# Shaping an antibody against a FeoA-like domain

The target is a ferrous iron transporter FeoA-like domain-containing protein from unclassified Methanocorpusculaceae, possibly one domain of it: MTSPLVTLNCIPCGSSATVASLEHGAEITKRLLELGITRGTDITVLGNAPLGDPMIVRVRGCQFAIRRNEAKNILMEIA

The starting binder is an antibody Fv with a heavy and a light chain: VH: EVQLQQSGPELVKPGASVKISCKASGYIFTKNYMNWVKQSPEKSLEWIGEMIPQIGRATYNQNFKAKATLTVDQSSSTAYMQLKSLTSEDSAVYYCARLYRNGRSGNTDRTDVWGTGTTVTVSS VL: DIQMTQSPASLSASVGATVTITCRTSENIFNRLAWYQQRQGKSPQLLVYAASTLADGVPSRFSGSGSGTQYSLKINSLQSEDVARYYCQHLHYPPFTFGGGTQLEIK

Predicted structure:
Amino acid sequence: MTSPLVTLNCIPCGSSATVASLEHGAEITKRLLELGITRGTDITVLGNAPLGDPMIVRVRGCQFAIRRNEAKNILMEIA
Amino acid sequence: EVQLQQSGPELVKPGASVKISCKASGYIFTKNYMNWVKQSPEKSLEWIGEMIPQIGRATYNQNFKAKATLTVDQSSSTAYMQLKSLTSEDSAVYYCARLYRNGRSGNTDRTDVWGTGTTVTVSS
Amino acid sequence: DIQMTQSPASLSASVGATVTITCRTSENIFNRLAWYQQRQGKSPQLLVYAASTLADGVPSRFSGSGSGTQYSLKINSLQSEDVARYYCQHLHYPPFTFGGGTQLEIK
């Protein structure tokens, strides 16, 4: 049995998942790494702006806004 | 017992390609990732890339993007690395190595099982 | 890319001694560091992951420590079977680079 892999961009509000891999994109990857988003990081999606972008997530107790074009670079494993 | 059995040694001419196989046994092939590593004759280790067998997608070290192509065959639990346009600098021992993951949070990812190694020698 | 500086490049010690190998990283890797042992003619084998967690079956005379940008592998009560080359590797973000290696010999 293998857990599904989807991009963070596709994780529903209220759901949590674990970072499985970061897709390559030098500037986006560096920003995410500075926020502490690396393989094995748990992310909870809290919501998003009224037009659906950016997403609001919680990582290690802190809230961040992540644009959906950045979220497409983050593969997630759903429990 | 988890094992990674690699294909045998390759003696090839400059400009040729080679495809190295890495057959996994003793675990669910799609549950973990597969890493590839080059060991030079001077014993330095270089990470080549990582394959996610579940979806057939790889992440590469930029230095190897033009050299290596990683693929898998899920039905045979086998990972492959193709090296193209070989030169003497590609002569090395190549390893596959399982990146163990259980999908939970934390830093428990680890390269815990290494393949038998495949020596590639590019003749002059 | 994260640079991994491993020292010393080689070392020689007597059976029973305690030796320490260090690995310095160019940026914080949040304890995402592994140590490997490679005996002559063999594949590498995992000794330590997560900076300080001993892999299954590894003798307790091996231990890992460190945090941030500086990590160490310690071998207590050195045995003749510990003659090998040792590498550190970070697993923080790709590329997952290795240290240059340390060749350990017995005097």

The site spreads across loops, adjoining strands and part of a helix. Target R39 forms salt bridges with heavy E50 and D109 and lies against heavy R101 and light F96. Around it, the target offers acidic E23, D42 and E77 and hydrophobic L5 and L33. Each chain is numbered sequentially, without an antibody numbering scheme.

Every structure and outcome here is a computer prediction rather than a laboratory measurement. Each trial modifies the current lead, initially the starting binder, and is compared with it.

## The rim of the site

Q: Trial 1 combines heavy I55M with light R32Y and Y93W. Is predicted binding stronger or weaker?

A: Weaker. In the lead, heavy I55 rests on target L5, light R32 hydrogen-bonds to target T38, and light Y93 covers target L33. The variant cannot be placed reliably, so its contacts are unknown. The new shapes may fit poorly, but no single change can be blamed.

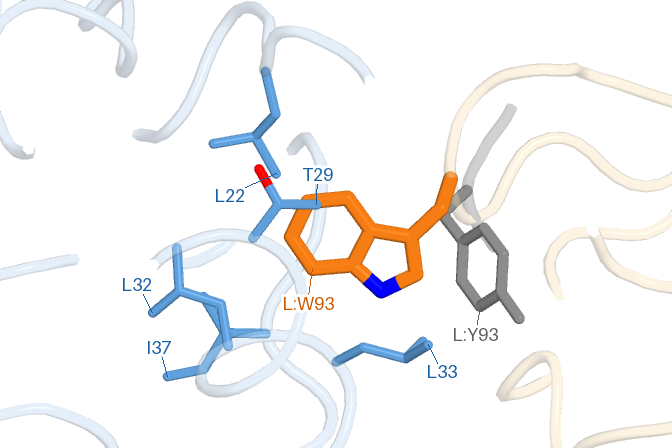
Light Y93W near target L22, L33 and I37, with the old side chain gray, the new one orange and target residues blue. Each close-up shows one of several predicted models, with close polar atoms joined by dashes; only those that persist from model to model count as bonds in the text.

Q: Trial 2 brings heavy R57Q and S105K with light Y93L. Is it predicted to outperform the current lead?

A: No, it underperforms badly. The changes remove the charge pairing heavy 57 with target E23, the serine bonded to target D42, and the ring against target L33. No dependable binding arrangement emerges to show which matters.

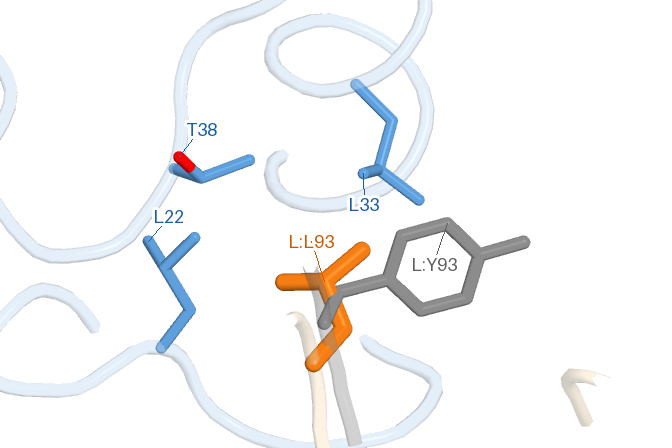
Light Y93L beside target L22, L33 and T38.

## The heavy loops around target R39

Q: In trial 3, does heavy R101Y enhance predicted binding?

A: No, it is essentially unaltered. The arginine forms a salt bridge with target E77 but sits close to positively charged target R39. Tyrosine only grazes E77, and light F96 loses its contact with R39. Relief from repulsion may offset these losses.

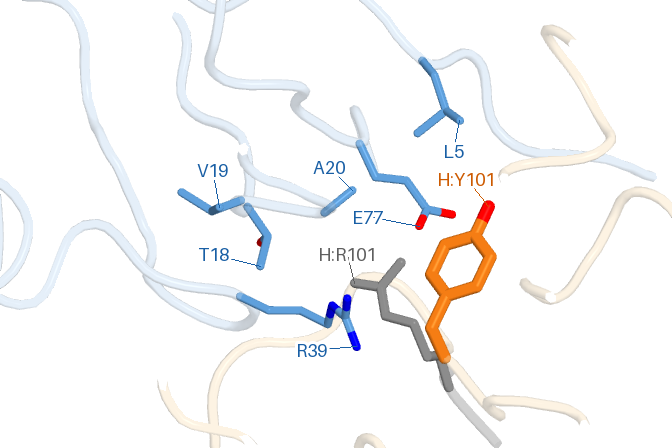
Heavy R101Y near target R39 and E77.

Q: Trial 4 makes heavy Y33R and I52V with light P94V. What would you expect for binding?

A: A steep predicted decline. The original residues touch the target only lightly: heavy Y33 at A20 and R39, heavy I52 at L5, S21 and L75, and light P94 at H24. The variant has no trustworthy placement. An added positive charge near target R39 is one possible cause.

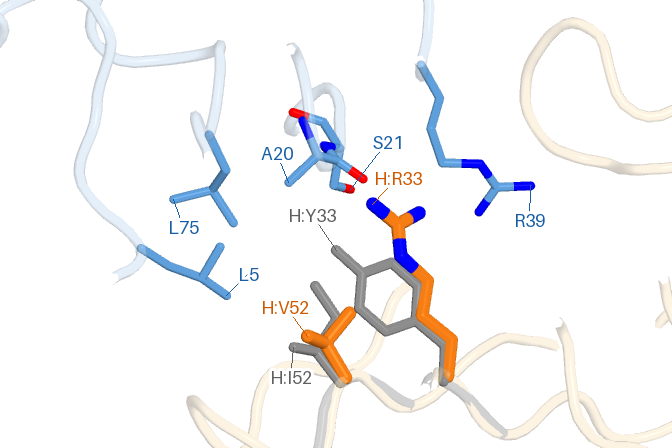
Heavy Y33R and I52V overlaid on the earlier design's pose, near target L5, A20, S21, R39 and L75.

Q: Trial 5's heavy T59N, L99M and S105D would impair predicted recognition of the target. True?

A: Not true; recognition stays steady. Where heavy T59 brushes target S21, asparagine hydrogen-bonds to the backbone of target L22 and H24. Heavy M99, like leucine, just reaches target R39. Heavy D105 gives up the serine's bond to target D42, and the heavy R57 bridge to target E23 disappears. Gains and losses seem to cancel.

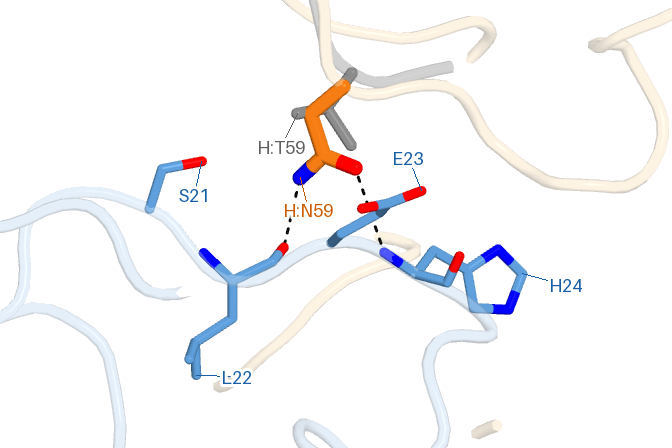
Heavy T59N along target S21, L22, E23 and H24.

Q: Trial 6 joins heavy R101Y, N102E and S105N. Is predicted binding stronger or weaker?

A: Neither; about equal. Heavy Y101 trades the salt bridge with target E77 for a hydrogen bond to the target V19 backbone, while staying against target R39. Heavy 102 has no lasting contact before or after, and heavy N105 lets go of target D42. That serine bond again looks dispensable.

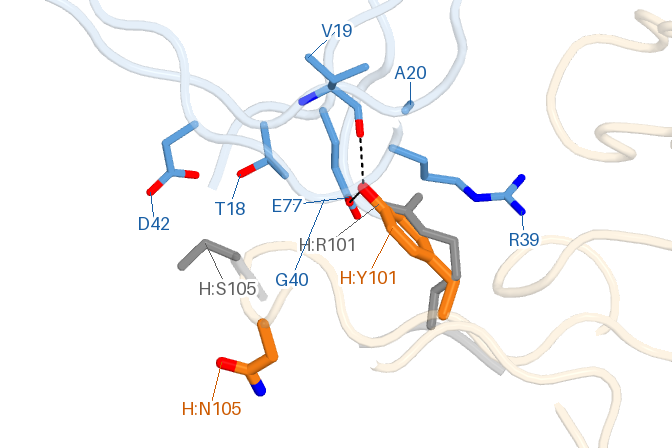
Heavy R101Y and S105N near target V19, R39, D42 and E77.

## Light CDR3

Q: Is trial 7, light L91T, predicted to outperform the current lead?

A: No, they perform alike. The leucine skims target R39, and the smaller threonine makes no persistent contact. The light P94 backbone gains a hydrogen bond to target H24. So marginal a leucine contact probably contributes little.

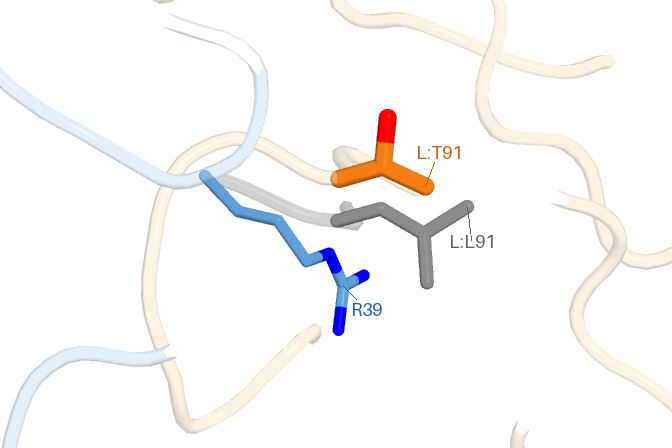
Light L91T near target R39.

Q: In trial 8, is predicted binding enhanced by light F96Y?

A: Yes, greatly, and this variant becomes the current lead. Both rings lie against target R39. Elsewhere, heavy I55 gains contact with target L75, heavy T59 with target E23, and the heavy Q62 backbone bonds to target H24. The heavy R57 bridge to target E23 and the heavy G106 backbone bond to target G40 are lost.

The added hydroxyl may suit the charged surroundings and shift how the antibody sits, though the contacts alone do not explain so large a gain.

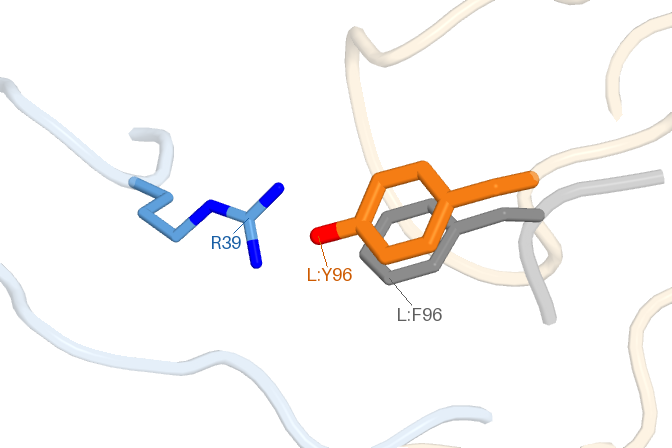
Light F96Y beside target R39.

## The acidic flanks

Q: Trial 9 tries heavy T59S, G103R and S105T. What outcome would you anticipate for binding?

A: A predicted improvement, and all three changes carry forward. Heavy S59 keeps the threonine's contact with target E23, while heavy T105 drops a faint one with target G40. Heavy R103 lies across target T18, E77 and A79, a surface that glycine hardly reaches. A long, positive side chain plausibly suits this acidic edge, although its share is not isolated.

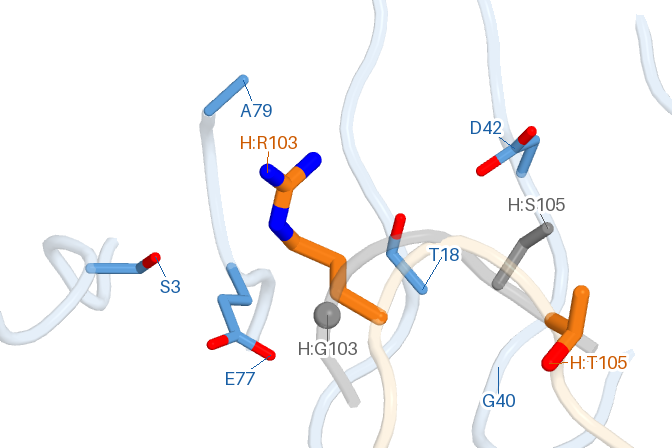
Heavy G103R and S105T near target T18, G40, D42, E77 and A79.

Q: Trial 10's heavy R57K, T105G and T111L would impair predicted recognition. True?

A: Not true; recognition improves, making this the current lead. Heavy R57 has been only grazing target L75, whereas lysine forms a salt bridge with target E23, which heavy S59 now hydrogen-bonds too. Heavy G105 comes just within reach of target R39 and G40, and heavy 111 stays out of steady contact. Better pairing with E23 is a plausible contributor.

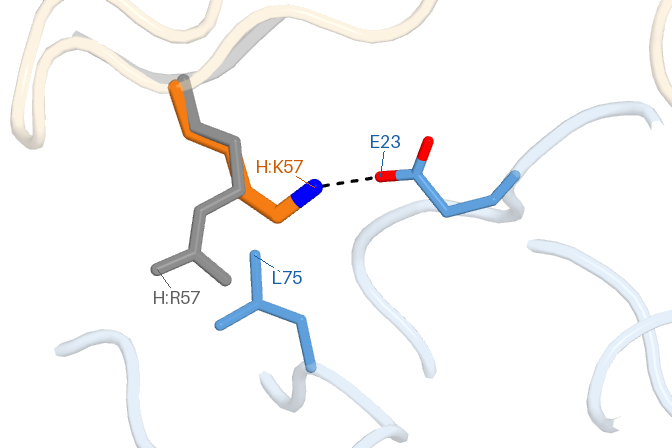
Heavy R57K near target E23 and L75.

## Target A20 to H24 and neighbouring R39

Q: Trial 11 combines heavy I52L and S59Y with light P94Y. Is predicted binding stronger or weaker?

A: Much weaker. Heavy L52 keeps the isoleucine's light contacts. Heavy Y59 leans on target S21 and E23 but loses the hydrogen bond to E23. Light Y94 bonds to target S21 and R39, abandoning the proline's fit against target L22 and H24.

Heavy Y33 also loses its hold on target A20, and heavy Q62 its bond to target H24. The added rings may crowd this stretch despite making new contacts.

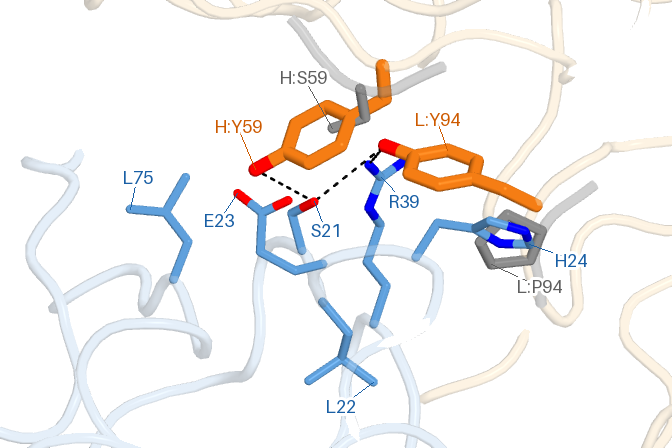
Light P94Y and heavy S59Y near target S21, L22, E23, H24 and R39.

Q: Is trial 12, light Y96W, predicted to outperform the current lead?

A: No, it underperforms. Tryptophan still meets target R39, but heavy Y33 no longer nestles against target A20, and heavy S59 loses its bond to target E23. Tyrosine thus beats both phenylalanine and tryptophan here, suggesting that ring size and the hydroxyl both matter.

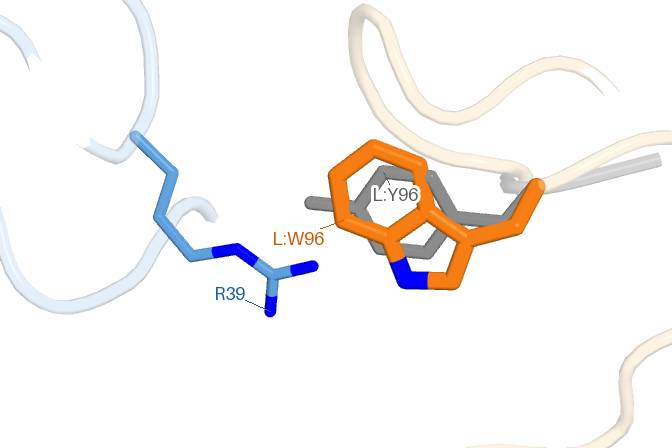
Light Y96W beside target R39.

Q: In trial 13, do heavy L99Y, R103G and G105S enhance predicted binding?

A: No, it is sharply diminished. Heavy Y99 presses more fully on target R39 than leucine does, and light Y96 gains a hydrogen bond there. However, heavy G103 surrenders target E77 and A79, and heavy S105 loses the glycine's slight contacts. Heavy Y33 leaves target A20, and heavy S59 loses its bond to target E23. Extra contact with R39 apparently cannot compensate.

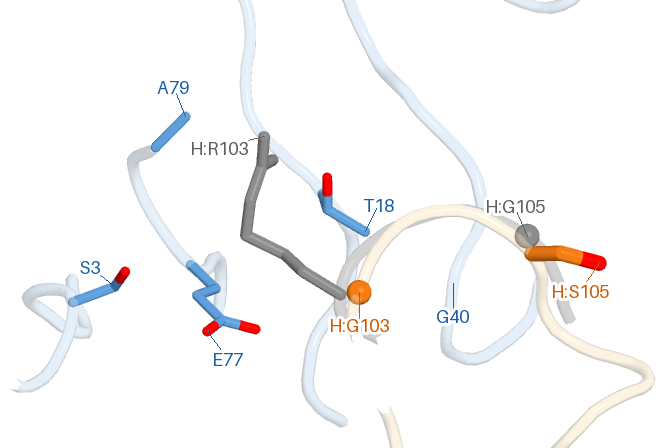
Heavy R103G and G105S near target T18, G40, E77 and A79.

Q: Trial 14 makes heavy Y33F and I52R with light Y96F. What would you expect for binding?

A: A large predicted decline. Heavy F33 contacts target L5 and A20 but cannot hydrogen-bond to the A20 backbone. Heavy R52 bonds to target S21 and pairs with target E23, while heavy K57 loses that partner, so the salt bridge merely moves. Light F96 still meets target R39 but undoes trial 8, which probably explains part of the drop.

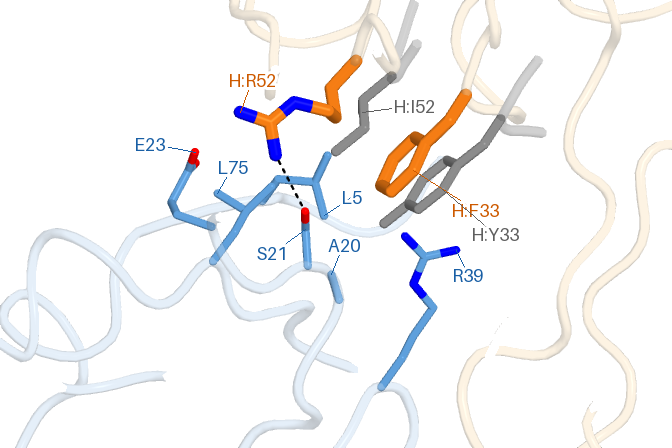
Heavy Y33F and I52R near target L5, A20, S21, E23 and L75.

## The heavy-chain floor and CDR1

Q: Trial 15's heavy E50Y, L99H and G105D would impair predicted recognition. True?

A: True, and severely. Heavy E50 supplies a salt bridge to target R39, which heavy L99 and G105 only brush. The variant yields no credible complex. Losing that charge partner is a likely cause, though it is not tested alone.

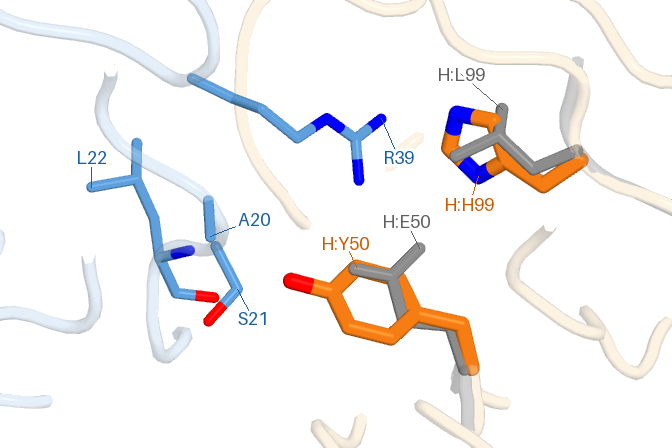
Heavy E50Y and L99H overlaid on the earlier design's pose, near target A20, S21, L22 and R39.

Q: Trial 16 introduces heavy T30N, A58P and L99P. Is predicted binding stronger or weaker?

A: Far weaker. The original residues make only glancing contact with target T2, E23 and R39, respectively, and the variant's position is uncertain. Proline restricts the backbone and removes its hydrogen-bond donor, so the antibody's own shape may suffer.

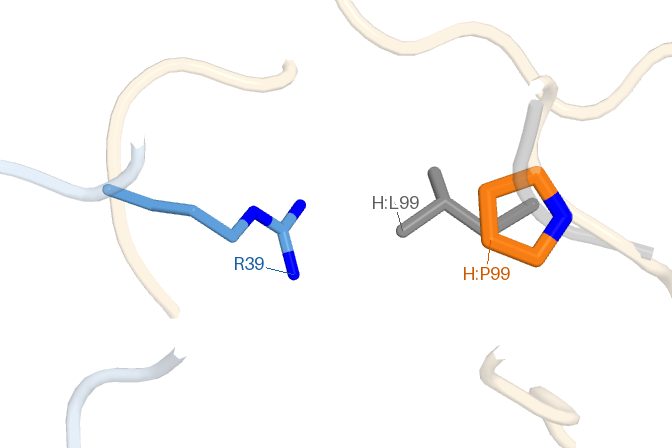
Heavy L99P overlaid on the earlier design's pose, near target R39.

Q: Is trial 17, heavy K31H, Y33R and R104L, predicted to outperform the current lead?

A: No, it falls far short. In the lead, heavy K31 rests on target T2, heavy Y33 holds target A20, and heavy R104 forms a salt bridge with target D42. The variant cannot be positioned with confidence. Both trials containing heavy Y33R fare this way, though each includes other changes.

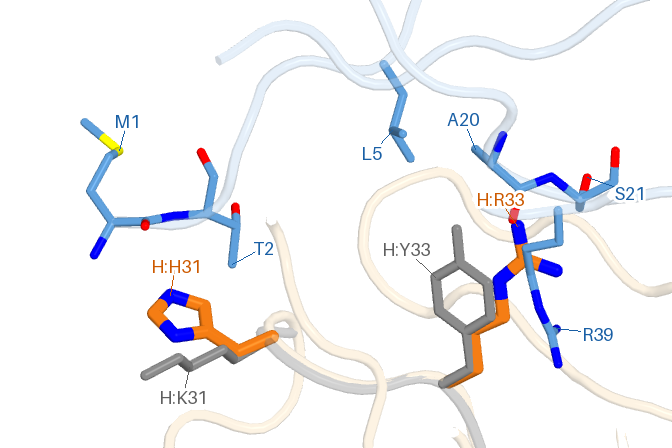
Heavy Y33R and K31H overlaid on the earlier design's pose, near target T2, A20 and R39.

## What the target asks of a binder

The best design is the lead from trial 10: VH: EVQLQQSGPELVKPGASVKISCKASGYIFTKNYMNWVKQSPEKSLEWIGEMIPQIGKASYNQNFKAKATLTVDQSSSTAYMQLKSLTSEDSAVYYCARLYRNRRGGNTDRLDVWGTGTTVTVSS VL: DIQMTQSPASLSASVGATVTITCRTSENIFNRLAWYQQRQGKSPQLLVYAASTLADGVPSRFSGSGSGTQYSLKINSLQSEDVARYYCQHLHYPPYTFGGGTQLEIK

It carries heavy R57K, T59S, G103R, S105G and T111L with light F96Y. It is predicted to bind far better than the start, with a confidently modelled interface.

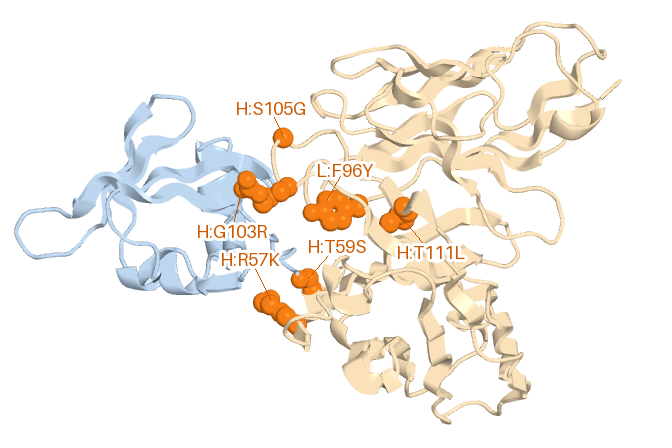
The final complex, with the target pale blue, the binder pale orange and side chains that differ from the start as orange spheres.

The predictions favor surrounding target R39 with acidic heavy E50 and D109 and a tyrosine at light 96, the best-supported single choice. On the acidic flanks, they favor positive side chains: heavy K57, helped by the small, polar S59, at target E23, heavy R103 near target E77, and heavy R104 at target D42. Heavy 101 accepts arginine or tyrosine, at least in the starting design.

The favored design also keeps heavy Y33 bonded to the target A20 backbone, light P94 against target L22 and H24, and light R32 bonded to target T38. Heavy I55 covers target L5 and L75, and light Y93 covers target L33, giving both hydrophobic patches matching surfaces.

The predictions disfavor phenylalanine or tryptophan in place of light Y96. Less certainly, since these changes come in groups, they argue against replacing heavy Y33 or E50, putting bulky rings at heavy 59 and light 94, or placing prolines at heavy 58 and 99. New contacts appear to help only when the surrounding fit is preserved.